The binder, an antibody Fv, covers a largely helical surface of an endoribonuclease L-PSP family protein from Streptomyces, where a hydrophobic patch is bordered by charged side chains and exposed loop backbone. All structures and effects on binding are a model's plausible estimates, not measurements.

Target sequence: MSGSTWEDTLGSARAVAAGDRVLVSGTAPLADGGRMSVSATDDPYEQTRAAFGDAVEALRPYGLGLEAVVRTRMYLSHVRDVEEVARAHRELFEAVRPVSTVLVTAGFVDPRVLVTVELEAYRGDERG

Starting design: VH: QVQLVESGGGLVKPGGSLRLSCAASGFTIRNANMNWVRQAPGKGLEWVGRIRNEENGYTTDHAAPVKGRFAISRDDSENTLYLQMNSLKTEDTAVYYCTTLILLMEGGRRRLFNVWGQGTMVTVSS VL: DIQMTQSPSSLSASVGDRVTITCRAGQSVGSLLNWYQQKPGKAPKLLIYAAFLLISGVPSRFSGSGSGTDFTLTISSLQREDFATYYCQQYDSLYSFGGGTKVEIK

Backbone model:
Amino acid sequence: MSGSTWEDTLGSARAVAAGDRVLVSGTAPLADGGRMSVSATDDPYEQTRAAFGDAVEALRPYGLGLEAVVRTRMYLSHVRDVEEVARAHRELFEAVRPVSTVLVTAGFVDPRVLVTVELEAYRGDERG
Amino acid sequence: QVQLVESGGGLVKPGGSLRLSCAASGFTIRNANMNWVRQAPGKGLEWVGRIRNEENGYTTDHAAPVKGRFAISRDDSENTLYLQMNSLKTEDTAVYYCTTLILLMEGGRRRLFNVWGQGTMVTVSS
Amino acid sequence: DIQMTQSPSSLSASVGDRVTITCRAGQSVGSLLNWYQQKPGKAPKLLIYAAFLLISGVPSRFSGSGSGTDFTLTISSLQREDFATYYCQQYDSLYSFGGGTKVEIK
Repeated sequence: MSGSTWEDTLGSARAVAAGDRVLVSGTAPLADGGRMSVSATDDPYEQTRAAFGDAVEALRPYGLGLEAVVRTRMYLSHVRDVEEVARAHRELFEAVRPVSTVLVTAGFVDPRVLVTVELEAYRGDERG
Repeated sequence: QVQLVESGGGLVKPGGSLRLSCAASGFTIRNANMNWVRQAPGKGLEWVGRIRNEENGYTTDHAAPVKGRFAISRDDSENTLYLQMNSLKTEDTAVYYCTTLILLMEGGRRRLFNVWGQGTMVTVSS
Repeated sequence: DIQMTQSPSSLSASVGDRVTITCRAGQSVGSLLNWYQQKPGKAPKLLIYAAFLLISGVPSRFSGSGSGTDFTLTISSLQREDFATYYCQQYDSLYSFGGGTKVEIK
């Protein structure tokens, strides 16, 4: 649990373990989880890198990393950004090849946010 | 145990030929893209070439210094990668490694393995 | 063939120091850059995938950053076991390695 102000606002967690799965909440490209601070400005490629970087980092308390990711979802403000979001996703996940969904939304609370992501990881037969 | 083992290195004169083998155990190479990387004594790593898996048509690519002289092949049923080296030059002197990055299931959990062999030494000198 | 320029070629540091190694690609490679550690007489070990994604089991004192042409590997607090040679490697267009950075303990 990160304790970000956005998580407190929603009554939600950064990540939750549920049996063999670890679920990571929707993650924006922020400097510190929960603040609306866009580090990649108007670049959807860089925003996607930042968002997935933070989401994958949320797996570390569970002893998991990139290789454990089995599902990704990407929510976009604009359909025109699909190619750059996909390019970032491919570069990060090509070796792992999770199942993935891309959705175009009406937008986000902070209009500078072009993409948010969520992911699900599988921890297998780890005992503990 | 996931492992790659190179063999076939040795001393050869300039202009000669040599064939290296790389045997895999603990996993099948069938779905992996396989690479050769070399390292001259006291020098850095140098990529030599790659052969893609069956899904990608077994296509090969080579670094410029070896293109036309080296050929990469694989036998998935023998779980073995090969490097045929022809028209050898003194600058080909190096330890030759085979390597791959592969996603495997180990104990029910996905693991990303970057597998390297121990290397085999090729010395090209008169 | 994408030229990879790695600097410095060597450095000396003490246990506990922050160490920074840079790598520059001759053309953009996006995030398609790995970092490897190699100890004498051993095969290389992958530390960082896709510019900044830490491989499972690699200590968190290692981090990667950058995209496009400029990349950095950082060791936040050097340990005795980190004394090794480090290589960057692009995999956008074929493969190529940087020249390596030898990290020596004072």

Numbering is sequential along each chain rather than by an antibody scheme. Binder residues are labelled heavy or light, and unlabelled residues belong to the target.

Initially, light CDR-L2 and the adjoining framework lie over V56, L66, L92 and A95. Light CDR-L1 meets Y45, R49 and E91, while heavy CDR-H3 reaches the region around E67, V70 and V96. The starting design is the first running best.

The first step is heavy N33D + E106I, in CDR-H1 and CDR-H3, where neither original residue makes steady contact with the target. Predicted binding is improved, and the variant becomes the running best. The new side chains also lack steady contacts, so the interface offers no direct explanation, and neither substitution can be credited alone.

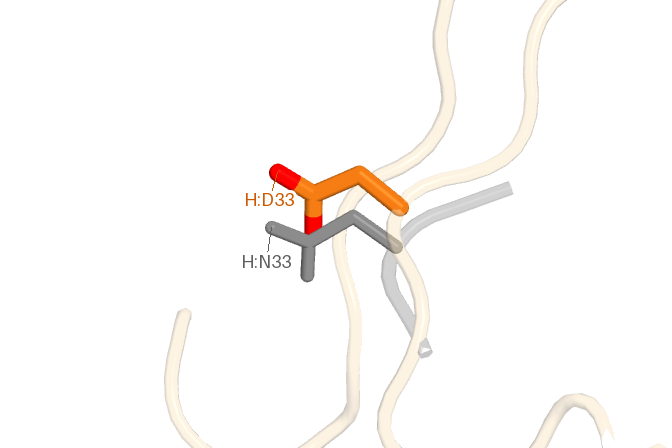
Heavy N33D, with no target residue near enough to draw; close-ups show the old side chain in gray, the new one in orange and target residues in blue. Dashes in these pictures mark polar contacts in a single prediction; a bond that most other predictions lack is treated as absent in the text.

Step 2 combines heavy G107K + G108S with light F52A. The CDR-H3 glycines only graze the target's C-terminal stretch, whereas light F52 in CDR-L2 rests against R49, G53 and L92. The modelled interaction gets much weaker. Alanine merely brushes R49, and light Y49 loses its packing against A95. New contacts elsewhere, with G63 and R60, do not compensate, and the lost hydrophobic cover over L92 is a likely cause.

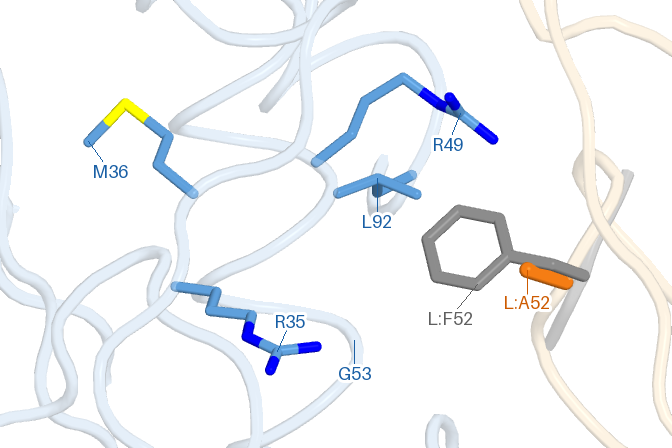
Light F52A beside target R35, M36, R49, G53 and L92.

Heavy L103E + R110K, in step 3, alters CDR-H3. In the running best, the leucine leans on V96, and the arginine lies against V70 while hydrogen-bonding to the backbone of E67 and V96. Predicted affinity is far lower. Lysine retains only the V96 bond, and glutamate hardly reaches A95 and V96. Lysine preserves charge but may miss arginine's broad hydrogen-bonding head, and a carboxylate is probably a poor neighbor for these nonpolar residues.

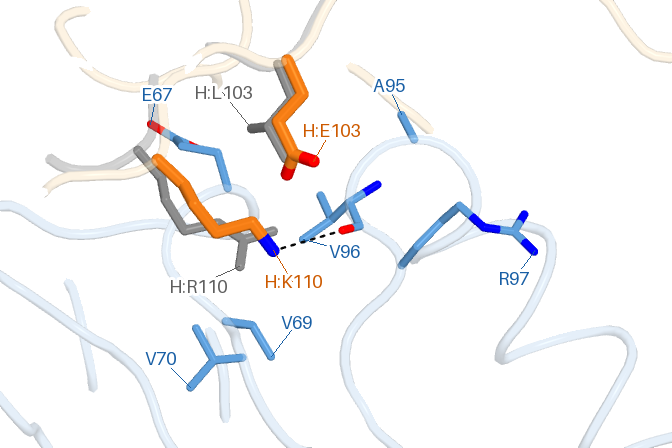
Heavy R110K + L103E with target E67, V69, V70, A95, V96 and R97.

Step 4 makes heavy L112K and light G30S + S31Y. Heavy L112 skims E67 and A95, and light G30 skims Y45, R87 and E91. Light S31, in CDR-L1, hydrogen-bonds to Y45 and E91 through its backbone and to Y45 and R49 through its side chain. The variant underperforms badly in silico and cannot be placed reliably on the target. A tyrosine ring may be too large for the serine's close polar setting.

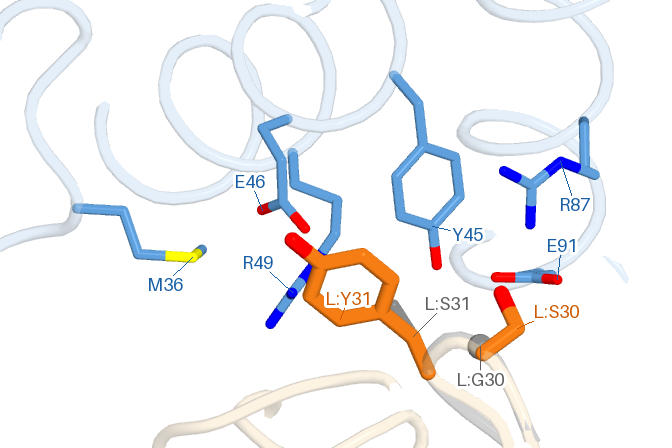
Light S31Y + G30S, overlaid on the earlier design's pose, with target M36, Y45, E46, R49, R87 and E91.

In step 5, light G30P + F52Y replaces the glycine near E91 and the phenylalanine over R49, G53 and L92. The pair is expected to hurt considerably, and the binding orientation becomes uncertain. Proline could distort the backbone next to light S31, or the added hydroxyl could fit poorly against the target helices.

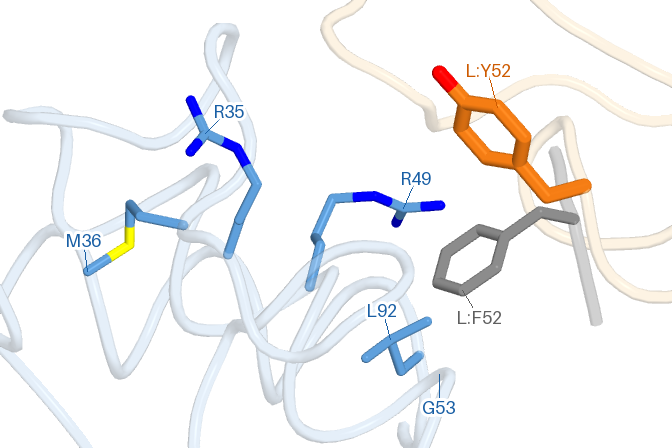
Light F52Y near target R35, M36, R49, G53 and L92.

Step 6 is light G30L + S31Y + Y49E. Besides the CDR-L1 pair facing Y45 and E91, it changes a framework tyrosine that covers L66 and A95 and hydrogen-bonds to the A95 backbone. Predicted binding is sharply reduced, with no dependable model of the complex. Glutamate would put a charge against nonpolar surface, while the other substitutions may crowd CDR-L1.

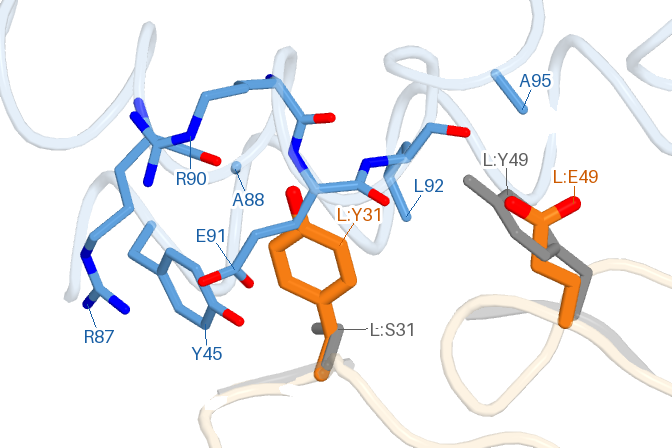
Light S31Y + Y49E, superposed on the earlier pose, with target Y45, R87, A88, R90, E91, L92 and A95.

Heavy L103F + R110W and light Y49D make up step 7. The original residues contact, respectively, V96, the E67/V70/V96 region, and L66 with A95. The modelled interaction becomes far weaker, and no convincing arrangement emerges. Tryptophan is unlikely to reproduce arginine's backbone bonds, and aspartate is short and charged where the tyrosine provides a broad ring.

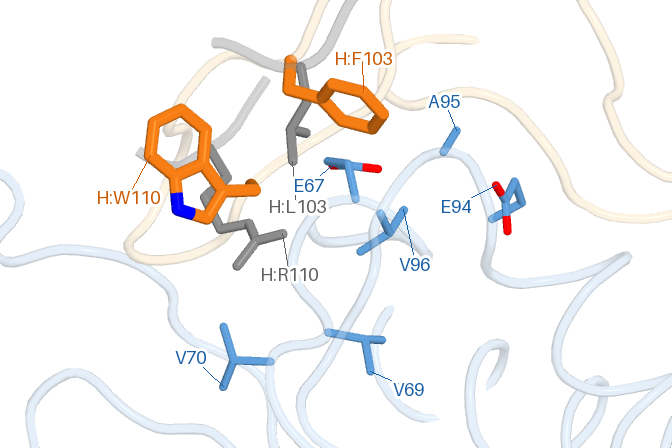
Heavy R110W + L103F, placed on the earlier pose, with target E67, V69, V70, E94, A95 and V96.

Step 8 introduces heavy R110F + L112N and light S31E. The arginine bonds to the E67 and V96 backbone, the leucine sits at the margin, and the serine links Y45, R49 and E91. Predicted affinity falls steeply, leaving the Fv's position unresolved. Phenylalanine has no side-chain hydrogen-bond donor, and glutamate might be repelled by E91 despite the nearby R49.

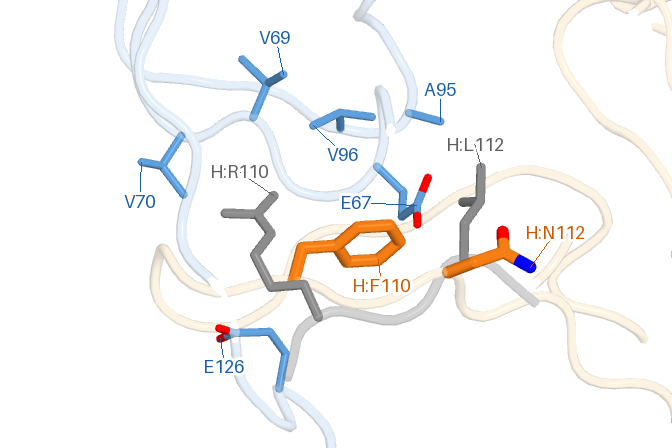
Heavy R110F + L112N with target E67, V69, V70, A95, V96 and E126.

Step 9 joins heavy G107S + F113L to light F52I. Heavy G107 just reaches G128, heavy F113 has no persistent target contact, and light F52 lies on R49, G53 and L92. This combination outperforms the running best in silico and replaces it. Isoleucine keeps the R49 and L92 contacts, suggesting that an aromatic ring is dispensable there. The serine grazes E126, the leucine makes no steady contact, and heavy R110 loses its V96 bond, so the contacts leave the gain unexplained.

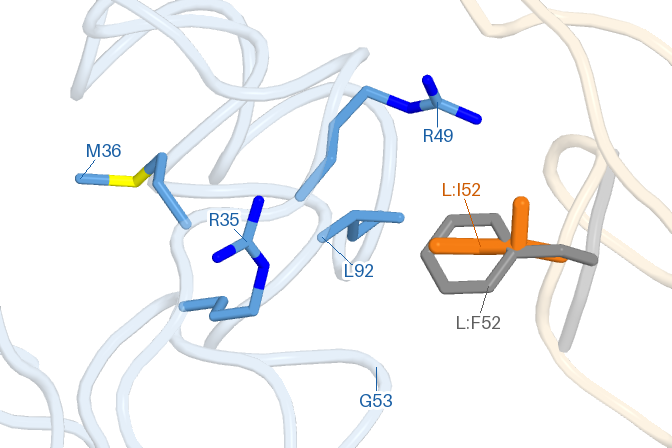
Light F52I against target R35, M36, R49, G53 and L92.

Step 10 applies heavy R109N + R111S and light L32I. Heavy R109 now rests on E126, heavy R111 lightly touches E67, and light L32 in CDR-L1 abuts E91. These changes are expected to hurt greatly, and the complex is no longer well defined. Removing positive charge near the target glutamates may contribute, as may isoleucine's branching beside light S31.

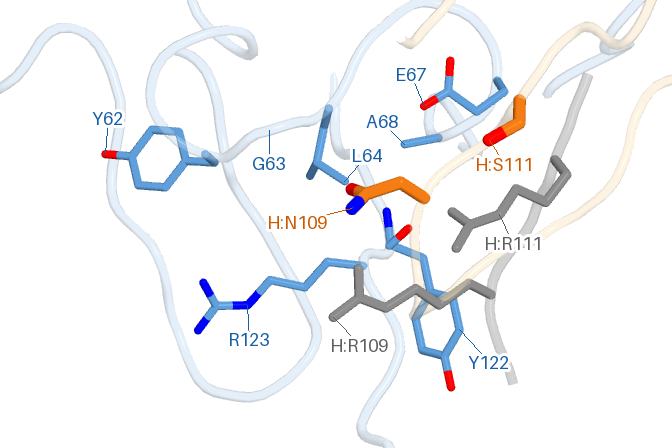
Heavy R109N + R111S, overlaid on the earlier pose, with target Y62, G63, L64, E67, A68, Y122 and R123.

Light S31Y + Y49W + I52V follows in step 11. The serine is held closely among Y45, R49 and E91, the tyrosine covers L66 and A95, and the isoleucine meets R49 and L92. Predicted binding is much reduced, without a trustworthy placement. Light S31Y again accompanies a large loss, consistent with crowding, although the bulkier tryptophan or smaller valine could also be responsible.

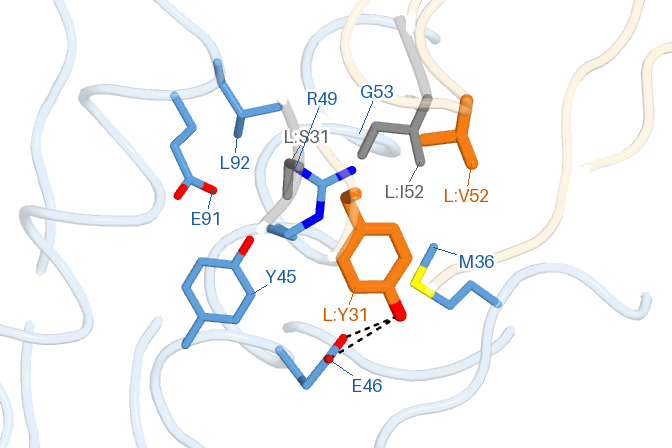
Light S31Y + I52V with target M36, Y45, E46, R49, G53, E91 and L92.

Step 12 is light L32P + S56T. The leucine contacts E91, and the CDR-L2 serine hydrogen-bonds to E67 and the G65 backbone. Predicted binding is essentially unchanged, and the running best is retained. Proline still meets E91, and threonine preserves the serine's bonds, presumably because it keeps the hydroxyl. Light D92 comes close to the like-charged E91, with no evident net cost.

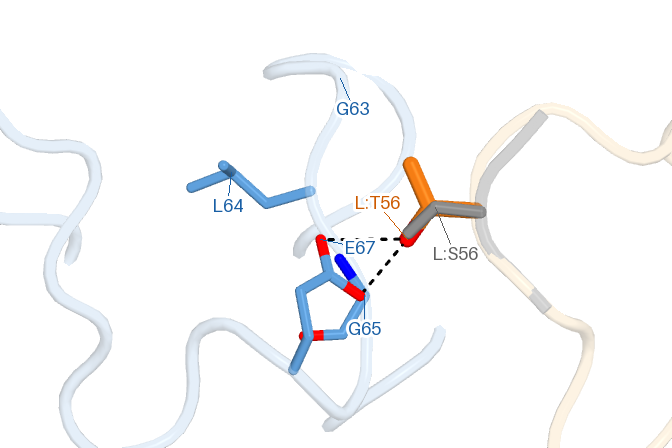
Light S56T beside target G63, L64, G65 and E67.

In step 13, heavy S107H + R110Y accompanies light I52W. The serine is peripheral to E126, the arginine engages V70 and the E67 backbone, and the isoleucine sits on R49 and L92. In silico, the variant underperforms by a wide margin and has no settled orientation. Tryptophan may overfill a space that accommodates isoleucine or phenylalanine, and tyrosine probably cannot mimic the arginine.

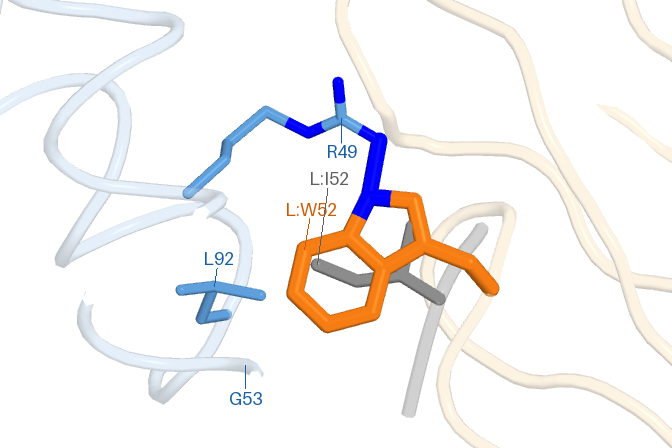
Light I52W with target R49, G53 and L92.

Step 14 pairs light G30R + L53I. The glycine lies at the edge of Y45, R87 and E91, while the CDR-L2 leucine nestles among V56, L66 and L92. Predicted affinity is much lower. Arginine forms a salt bridge with E91, and contacts appear elsewhere with V96 and R60. However, isoleucine loses V56, light Y49 loses A95, and light S31 no longer presses against E91. The new interactions seem to come at the expense of the central fit.

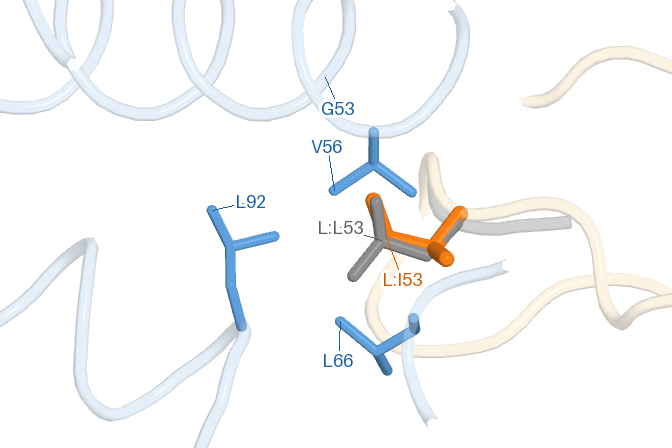
Light L53I among target G53, V56, L66 and L92.

Heavy R111L and light G30F + S31V constitute step 15. The arginine and glycine make only glancing contacts, near E67 and E91 respectively, whereas the serine bonds to Y45, R49 and E91. The modelled interaction weakens drastically, and the docking is unreliable. Valine is fairly small but lacks a hydroxyl, so lost hydrogen bonding is plausible, as is crowding by the adjacent phenylalanine.

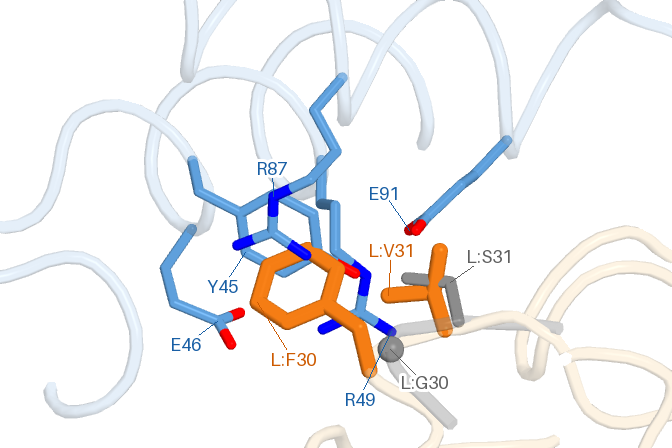
Light S31V + G30F, superposed on the earlier pose, with target Y45, E46, R49, R87 and E91.

Step 16 brings together heavy R110L and light A50Y + S56W. The arginine contacts E67 and V70, the CDR-L2 alanine sits against L92, and the serine bonds to G65 and E67. Predicted binding drops markedly, and no credible bound geometry is found. Leucine and tryptophan remove the original hydrogen-bonding groups, and tyrosine may not fit in alanine's space.

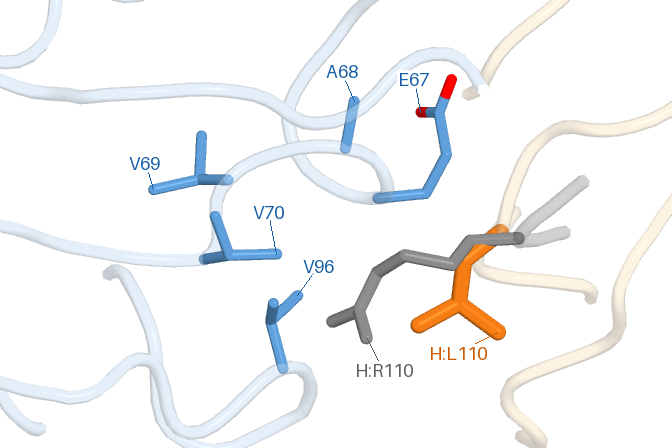
Heavy R110L, placed on the earlier pose, with target E67, A68, V69, V70 and V96.

Step 17 is heavy R110G + R111I. The first arginine bonds to the E67 backbone and lies along V70, and the second only brushes E67. The pair is expected to hurt severely. Both replacements make just faint contact with E67. Loss of the heavy R110 interactions is the most direct reading, though reduced positive charge or an altered loop shape may also matter.

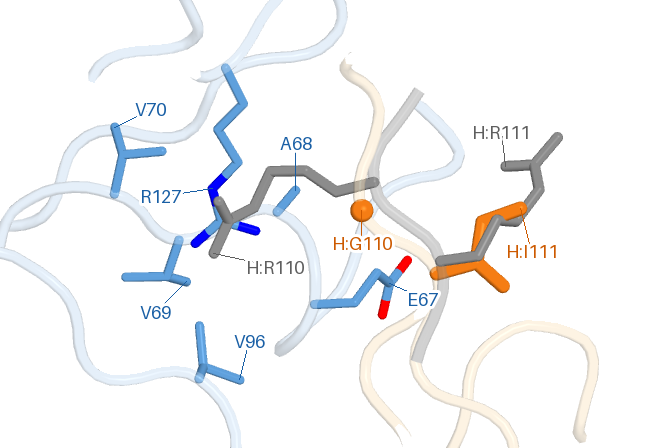
Heavy R110G + R111I with target E67, A68, V69, V70, V96 and R127.

The overall best is the design from step 9, carrying heavy N33D + E106I + G107S + F113L and light F52I. It far outperforms the starting design in silico, and its interface is predicted with confidence.

Final design: VH: QVQLVESGGGLVKPGGSLRLSCAASGFTIRNADMNWVRQAPGKGLEWVGRIRNEENGYTTDHAAPVKGRFAISRDDSENTLYLQMNSLKTEDTAVYYCTTLILLMISGRRRLLNVWGQGTMVTVSS VL: DIQMTQSPSSLSASVGDRVTITCRAGQSVGSLLNWYQQKPGKAPKLLIYAAILLISGVPSRFSGSGSGTDFTLTISSLQREDFATYYCQQYDSLYSFGGGTKVEIK

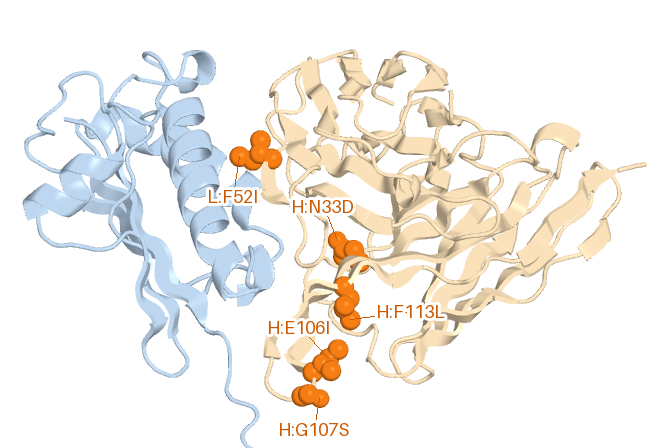
The whole final complex, with the target in pale blue, the binder in pale orange and side chains that differ from the start as orange spheres.

Because every step changes several residues, individual preferences remain inferences. Over the target's V56, L66, L92 and A95, the predictions favor closely fitted, mostly nonpolar side chains: tyrosine at light 49, alanine at light 50, isoleucine or phenylalanine at light 52, and leucine at light 53. Around this patch they favor specific hydrogen bonds, from serine at light 31 to Y45, R49 and E91, from serine or threonine at light 56 to G65 and E67, and from arginine at heavy 110 to the E67 backbone beside V70. Framework residues light V58, G66 and S67 add bonds to R60, R49 and E46, respectively, but are untested.

The predictions argue against replacing light S31 or heavy R110, enlarging light G30 even to gain a salt bridge, placing acids at light 49, or making large changes in size on the hydrophobic patch. They favor preserving these contacts while varying heavy-chain positions that touch the target little or not at all, where most of the retained substitutions lie.